Designing a minibinder against a bacterial helix-turn-helix protein

The target is a bacterial helix-turn-helix domain-containing protein.

Target sequence: MELDISSKRAKKLVREHSLTQEEIQQIIASARINLATFDPEYRTNVTQIADDLQKSRPTIYGWADRAIEATIHSLRNIRTGRPPKERERANNVDS

Starting binder sequence: SPLSPLEIAIIAIRIIVILLEGGPSGEEEAEEILAALPPETRKLVKRAMKIHIKVAKKEIKKAKQ

The two are predicted to dock like this:
Amino acid sequence: MELDISSKRAKKLVREHSLTQEEIQQIIASARINLATFDPEYRTNVTQIADDLQKSRPTIYGWADRAIEATIHSLRNIRTGRPPKERERANNVDS
Amino acid sequence: SPLSPLEIAIIAIRIIVILLEGGPSGEEEAEEILAALPPETRKLVKRAMKIHIKVAKKEIKKAKQ
Repeated sequence: MELDISSKRAKKLVREHSLTQEEIQQIIASARINLATFDPEYRTNVTQIADDLQKSRPTIYGWADRAIEATIHSLRNIRTGRPPKERERANNVDS
Repeated sequence: SPLSPLEIAIIAIRIIVILLEGGPSGEEEAEEILAALPPETRKLVKRAMKIHIKVAKKEIKKAKQ
């Protein structure tokens, strides 16, 4: 499935992160699920999202939960000003 | 005034949805939201967007196995 990414800022985001079409679909899905969780005025059809991605509902909820939890966790670390003690070799694979 | 990490994350995911689903009108709406934020908050929202995207990429990479 191909998404029509037409806005200049969205194209910049796609280029900045080197996103494939599959990644864009999942990012949209995770963001829509998370937005529906926290914004009572926002509704999305999670069953349709799961069908479109050919994944189970628990799978896509898991993706969304991990994305938002990681986001919140990272922001809390910035606010404390304390760097993480743990320097994972797996996270430092670019060298 | 400082927003909580949750509040910042909610703004970030809202902007992701608006940008990737909304075409030209979504871009205009996202710009208005960002412009209304204090500069430091705007930086945190943009960082939160990047983190959310990065984690979603990791999940796709894992699922391909």

All the structures and binding effects described here come from computation, and none is measured.

The first step changes the binder's alanine 48 to serine and isoleucine 51 to asparagine, both in helix 3. Ala48 rests on target Leu75, and Ile51 on target Ala70, Thr71 and Ser74. The pair is expected to lower affinity, so the starting design is kept. Ser48 only grazes the target, while Asn51 trades its packing for a hydrogen bond to Ser74. That bond probably fails to repay the lost nonpolar contact.

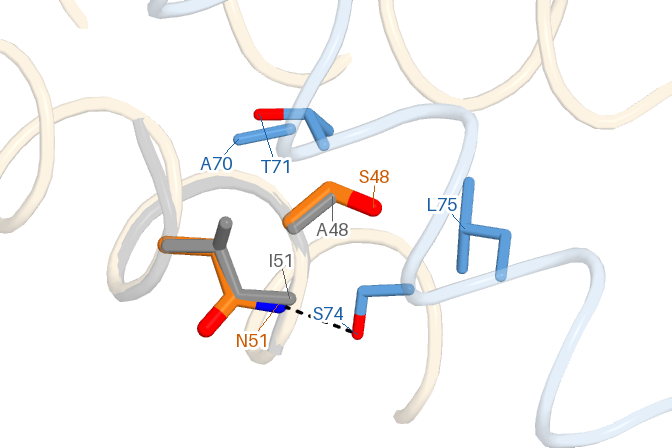
Alanine 48 to serine and isoleucine 51 to asparagine, with old side chains gray, new ones orange, and target Ala70, Thr71, Ser74 and Leu75 blue. In every panel, a dashed line is a polar contact in that particular model; a bond that most other predictions lack is treated as absent in the text.

Next come arginine 47 to valine, histidine 52 to serine and lysine 57 to isoleucine. Arg47 touches target Ile78. His52 sits among target Ser30, Ala31, Ala67 and Ile68 and hydrogen-bonds to Asn34, while Lys57 bonds to the backbone of target His17. What these replacements do to predicted binding is weaken it, and they are dropped. Val47 still meets Ile78, but Ser52 hardly reaches the target and Ile57 packs without the hydrogen bond. Either loss could be responsible.

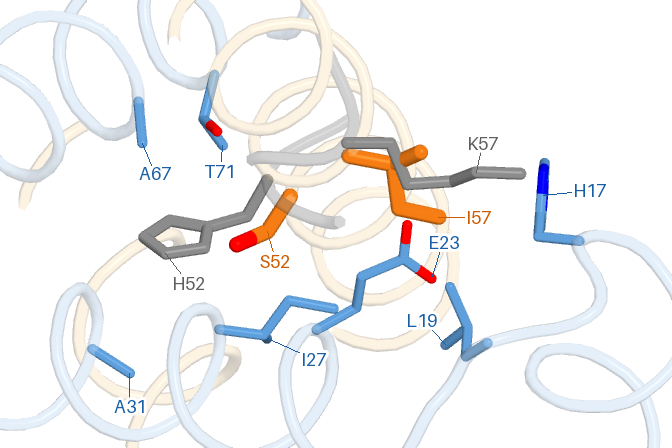
Histidine 52 to serine and lysine 57 to isoleucine, with target His17, Leu19, Ala31, Ala67 and Thr71.

Glutamate 31 to tryptophan, in helix 2, is paired with lysine 50 to threonine, in helix 3. The old residues form salt bridges with target Arg9 and Glu16, respectively. Put simply, the binder is predicted to stick about as before, and the pair is not kept. Trp31 lies against Arg9 and Thr50 against target His17, which suggests that these salt bridges are replaceable.

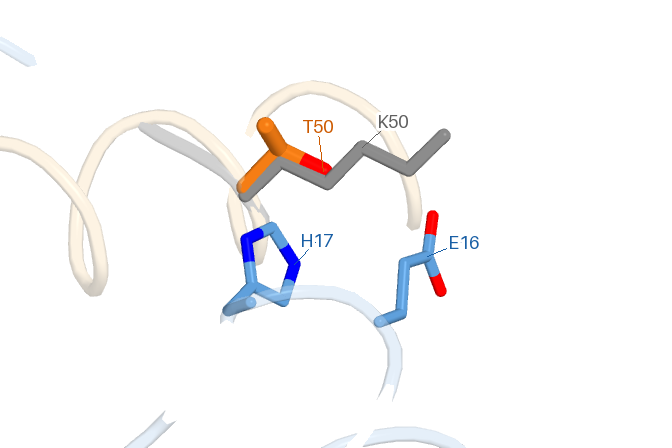
Lysine 50 to threonine, beside target Glu16 and His17.

The following step changes leucine 20 to methionine and glutamate 21 to alanine in helix 1, plus isoleucine 53 to serine. Leu20 and Glu21 touch target Ile28, Glu21 also pairs with target Arg32, and Ile53 nestles among target Leu13, His17, Leu19 and Ile27. Introduced into the binder, these give a computed affinity that is roughly conserved, so the starting design stays. Met20 keeps Ile28, Ala21 loses the salt bridge and Ser53 retains only Ile27. Position 53 apparently does not need a large side chain.

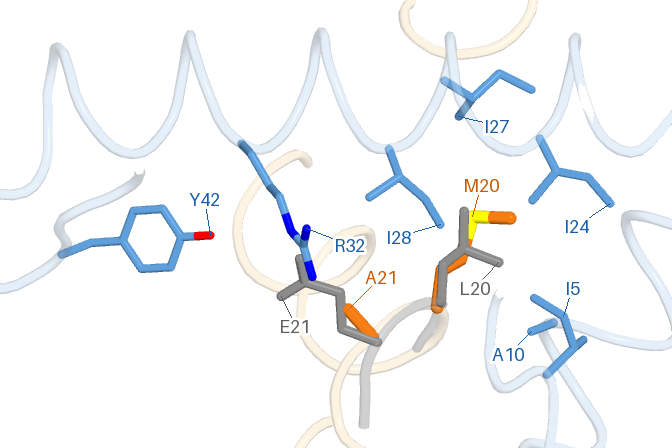
Leucine 20 to methionine and glutamate 21 to alanine, near target Ile24, Ile28 and Arg32.

Proline 24 to glutamate now accompanies isoleucine 53 to valine. Pro24, in helix 2, just brushes target Ser6, and Ile53 occupies the patch around target His17. The pair is expected to raise affinity and is carried forward in the best design so far. Glu24 makes a backbone hydrogen bond to Ser6, Val53 touches target His17 and Leu19, and helix 1 gains contact with target Ile68 and Ile72 while losing some elsewhere. Removing proline frees a backbone amide, and the smaller valine may let the binder settle differently, but their effects cannot be separated.

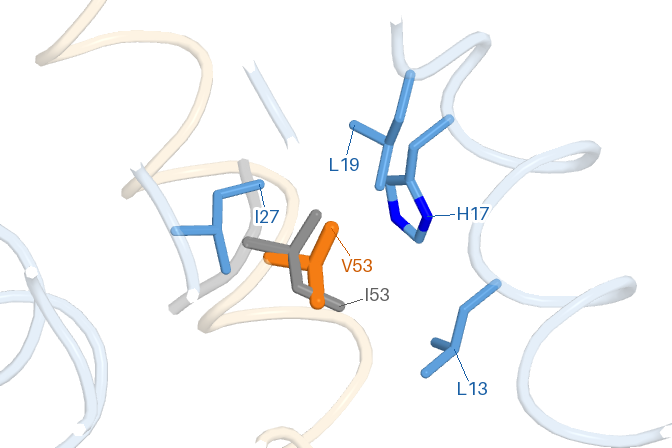
Isoleucine 53 to valine, with target Leu13, His17, Leu19 and Ile27.

The next replacements are arginine 14 to histidine, glutamate 21 to phenylalanine and lysine 57 to tyrosine. The old residues form salt bridges with target Asp39, Arg32 and Glu23, respectively. What the trio does to modelled binding is weaken it greatly, and it is discarded. No reliable bound arrangement emerges, so the new contacts are unknown. Exchanging several charge pairs for rings at once is a plausible cause, although the Glu21 bridge was dispensable earlier.

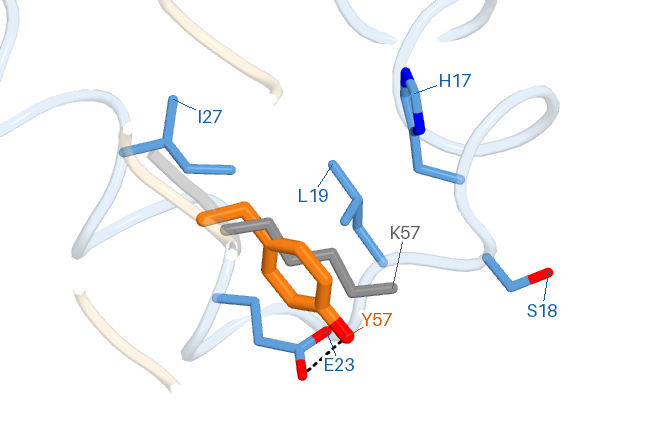
Lysine 57 to tyrosine, with target His17, Ser18, Leu19 and Glu23.

Another step combines isoleucine 13 to threonine, lysine 54 to arginine and isoleucine 60 to alanine. Ile13, in helix 1, contacts target Ala31, Leu35 and Ile68. Lys54 skims target His17, and Ile60 meets target Gln26 and Trp63. Put simply, the binder is predicted to stick less tightly than the best design so far, which stands. Thr13 loses Ile68, Ala60 loses Trp63 and Arg54 remains peripheral. Reduced hydrophobic packing is the likely cost.

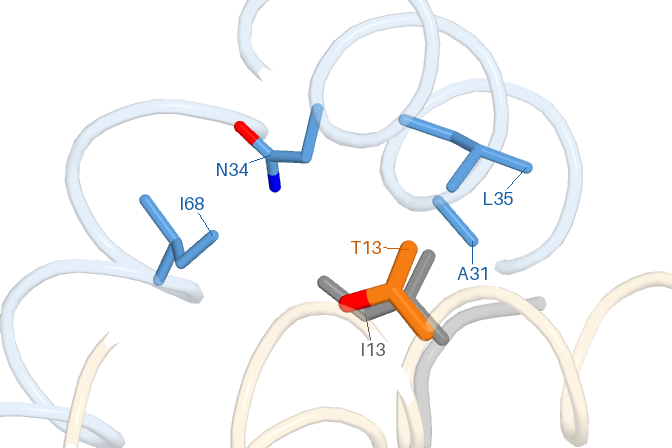
Isoleucine 13 to threonine, among target Ala31, Asn34, Leu35 and Ile68.

Glutamate 31 to glutamine is then tried with valine 53 to isoleucine. Glu31 pairs with target Arg9, and Val53 touches target His17 and Leu19. Together they give a predicted affinity that is compromised, and neither is kept. Gln31 hydrogen-bonds to Arg9 and Ile53 regains target Leu13 and Ile27, but helix 1 loses target Ile68 and Ile72. Since the Glu31 bridge was expendable before, extra bulk at position 53 may be disturbing the fit elsewhere.

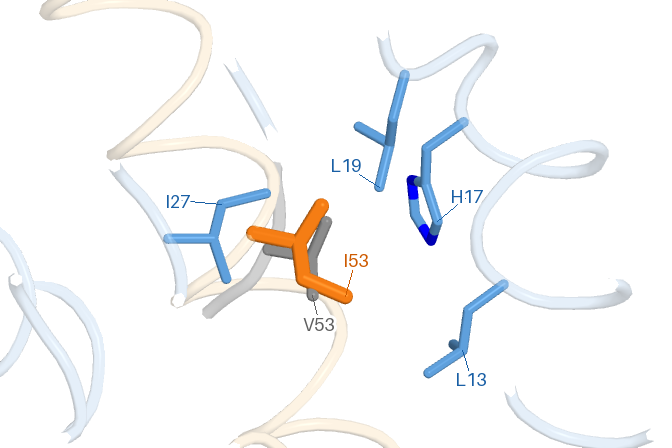
Valine 53 to isoleucine, with target Leu13, His17, Leu19 and Ile27.

Valine 17 to isoleucine comes with leucine 34 to histidine. Val17 rests on target Ala31, while Leu34, in helix 2, scarcely reaches target Arg9. The pair is expected to leave affinity essentially intact and is not adopted. Ile17 adds target Arg32 and Leu35, and His34 makes no lasting contact. Helix 1 again loses target Ile68 and Ile72, perhaps cancelling the local gain.

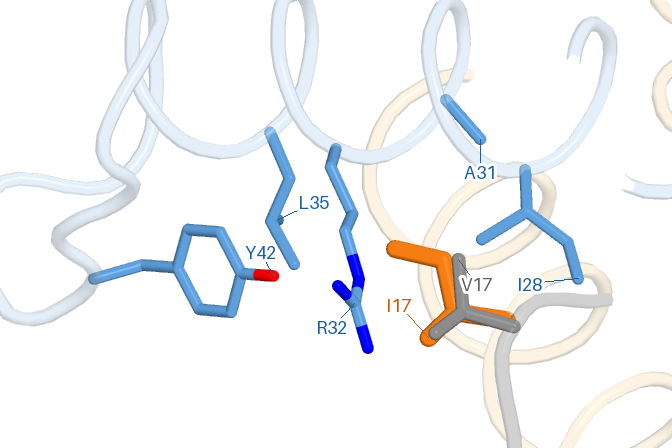
Valine 17 to isoleucine, near target Ala31, Arg32 and Leu35.

In helix 3, the next step changes isoleucine 51 to leucine and valine 55 to alanine. Ile51 lies on target Thr71 and Ser74, and Val55 on target Ala67 and Ala70. What this does to computed binding is strengthen it, and both replacements join the best design so far. Leu51 now meets Ser74 and target Leu75, Ala55 keeps Ala67, and binder His52 gains packing against target Ile68 and Thr71. Removing side chains that branch near the backbone may seat the helix better, and leucine and alanine also favor helical structure.

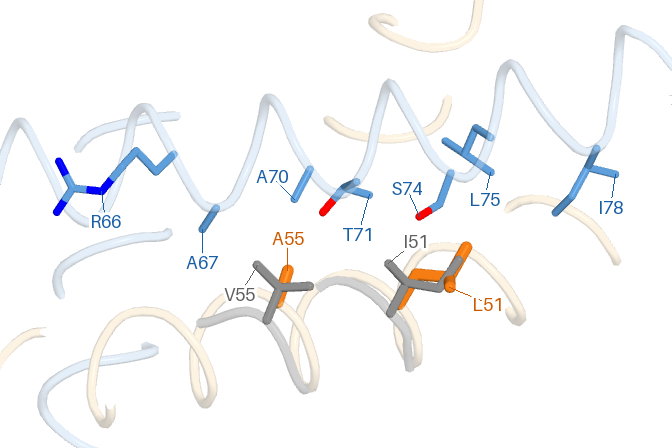
Isoleucine 51 to leucine and valine 55 to alanine, along target Ala67, Ala70, Thr71, Ser74 and Leu75.

Then come isoleucine 10 to leucine, histidine 52 to phenylalanine and lysine 54 to arginine. Ile10 touches target Phe38 and Ile68. His52 contacts target Ala67, Ile68 and Thr71, hydrogen-bonding to the threonine, and Lys54 grazes target His17. Put simply, the binder is predicted to stick more tightly, and all three are carried forward. Leu10 keeps Phe38, Arg54 stays marginal, and Phe52 fits between target Ser30, Ala31, Ala67 and Ile68. A nonpolar ring spanning two target helices is an appealing explanation, though it is not tested alone.

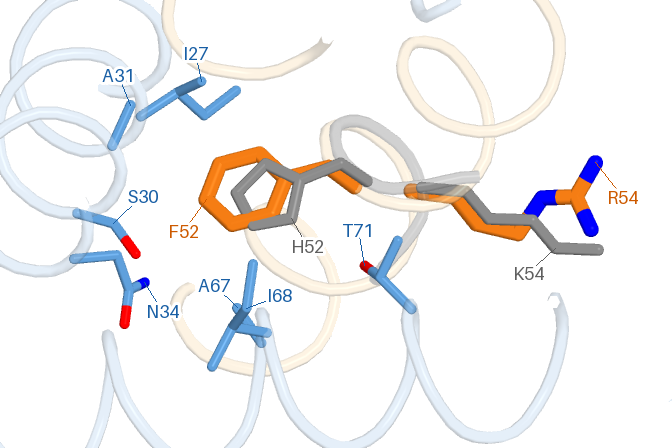
Histidine 52 to phenylalanine and lysine 54 to arginine, with target Ser30, Ala31, Ala67, Ile68 and Thr71.

Alanine 48 to glycine is paired with lysine 64 to asparagine. Ala48 touches target Leu75, and Lys64 forms a salt bridge with target Glu22. Introduced into the binder, they give a modelled affinity that is about conserved, and they are set aside. Both new residues make only glancing contact, suggesting that neither old interaction is essential.

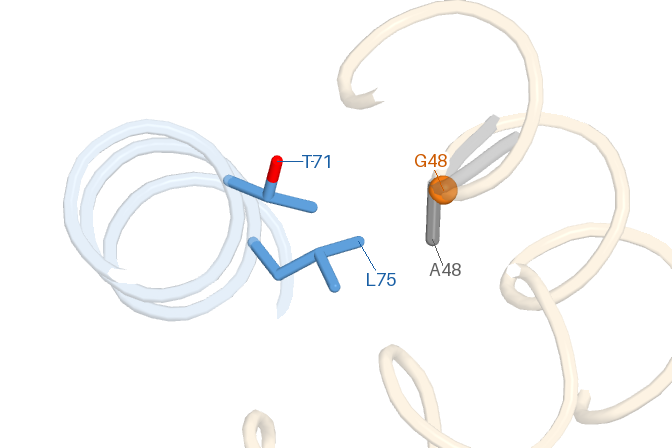
Alanine 48 to glycine, beside target Thr71 and Leu75.

The next step changes isoleucine 15 to asparagine, glutamate 31 to aspartate and lysine 43 to arginine. Only Glu31 steadily engages the target, through Arg9. The set is expected to leave affinity much as it is and is not kept. Asp31 preserves the salt bridge while the other two stay off the interface, which probably explains the indifference.

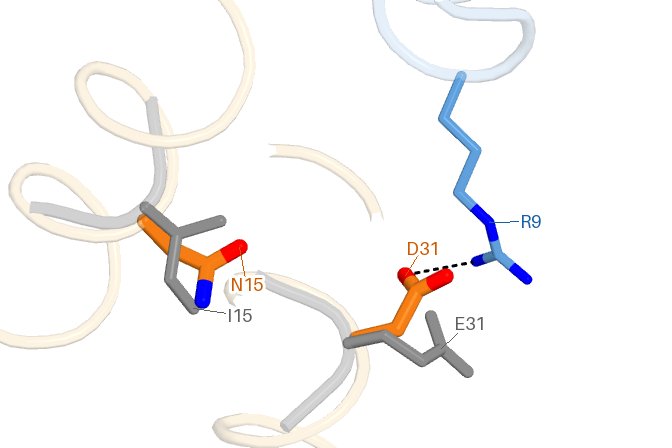
Glutamate 31 to aspartate and isoleucine 15 to asparagine, with target Arg9.

Leucine 6 to lysine follows, again with lysine 43 to arginine. Leu6 lies against target Phe38 and Ile72, and Lys43 has no stable target partner. What the pair does to predicted binding is leave it about as is, so the design is unchanged. Lys6 keeps the same neighbors, presumably because its long hydrocarbon stem can stand in for leucine.

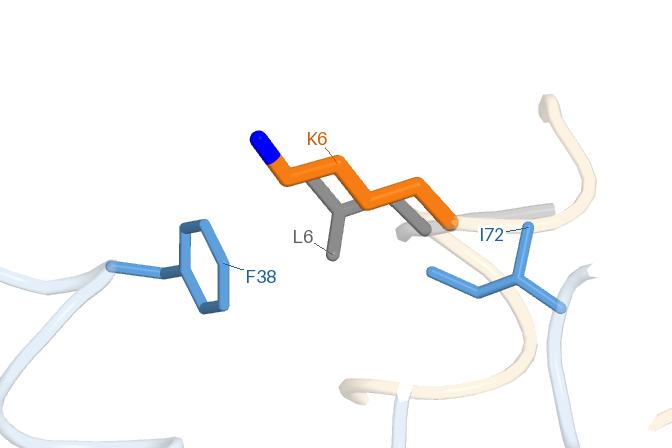
Leucine 6 to lysine, beside target Phe38 and Ile72.

Lysine 43 to arginine is also tried with arginine 47 to methionine. Of the old residues, only Arg47 contacts the target, at Ile78. Put simply, the binder is expected to stick much as before, and neither is adopted. Met47 also rests on Ile78, so this contact seems not to need a charge.

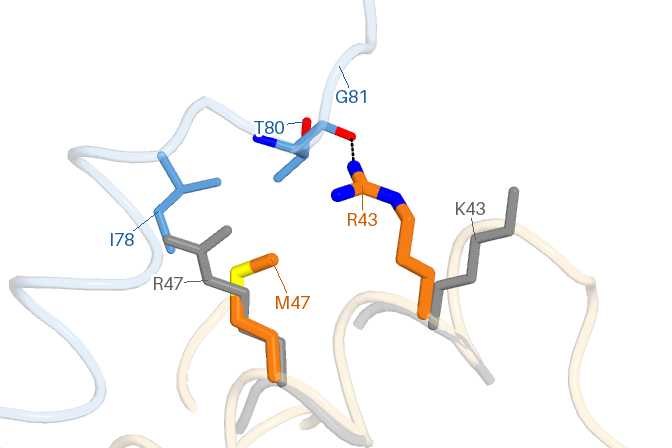
Arginine 47 to methionine and lysine 43 to arginine, near target Ile78, Thr80 and Gly81.

Alanine 48 to arginine comes with lysine 61 to arginine. Ala48 sits against target Leu75, while Lys61 makes no persistent contact. Together they give a computed affinity that is compromised, and they are dropped. Arg48 reaches target Thr71 and Leu75, and Arg61 brushes target Glu23, but binder Pro5, Ile8 and Ala9 all lose contacts. The long side chain at position 48 probably crowds the start of helix 1 away from the target.

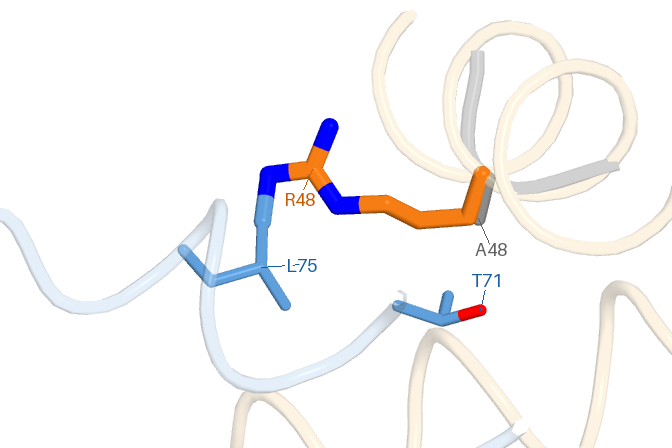
Alanine 48 to arginine, beside target Thr71 and Leu75.

In helix 1, alanine 9 to leucine is combined with leucine 20 to asparagine. Ala9 touches target Ile68, and Leu20 touches target Ile24 and Ile28. The pair is expected to lower affinity and is not kept. Leu9 adds target Thr71 and Ile72, but binder Leu6 loses Ile72 and binder Ile8 loses target Leu75. Asn20 keeps only Ile28. Crowding at position 9, a polar group on a hydrophobic patch at position 20, or both may be to blame.

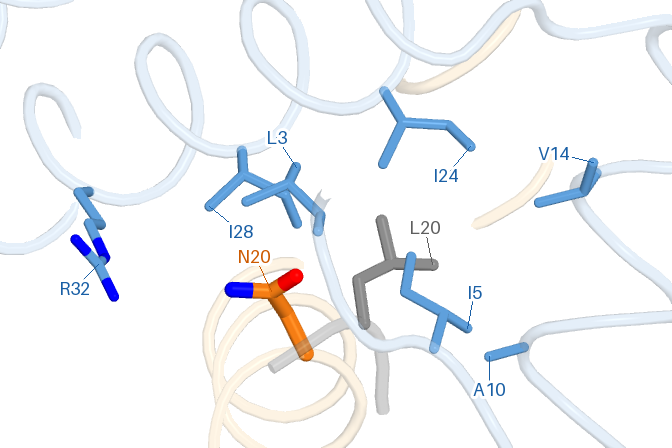
Leucine 20 to asparagine, near target Val14, Ile24 and Ile28.

The best design overall is predicted to bind far better than the start, with a confidently modelled interface. Its new residues are Leu10, Glu24, Leu51, Phe52, Val53, Arg54 and Ala55.

Final binder sequence: SPLSPLEIALIAIRIIVILLEGGESGEEEAEEILAALPPETRKLVKRAMKLFVRAAKKEIKKAKQ

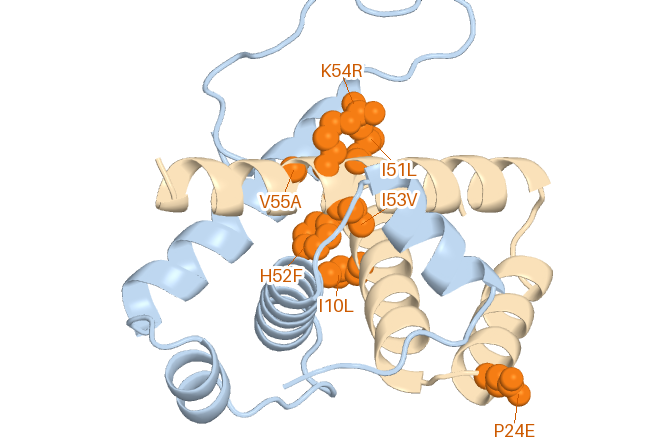
The whole final complex, with the target pale blue, the binder pale orange and the side chains that differ from the start as orange spheres.

Against this target, the predictions favor a hydrophobic face built from binder helices 1 and 3. In helix 3, that means an aromatic ring at position 52 between target Ala31 and Ala67, leucine at 51 against target Leu75, modest size at 53, and small residues at 48 and 55. In helix 1, they favor nonpolar side chains at 10, 13 and 20, facing target Phe38, Leu35 and Ile28, and probably a small one at 9. Glutamate in place of proline at 24 also belongs to the favored set. Because the replacements come in groups, each preference is an inference.

Around this core, the predictions tolerate changes at binder positions 6, 31, 43, 47, 50 and 64, and several salt bridges appear optional. They favor keeping binder Lys57, which bonds to the target backbone at His17 and Ser18. They disfavor polar replacements at 13, 20, 51 and 52, bulk at 9 or 48 that costs other residues their contacts, and exchanging the charges at 14, 21 and 57 for rings all at once.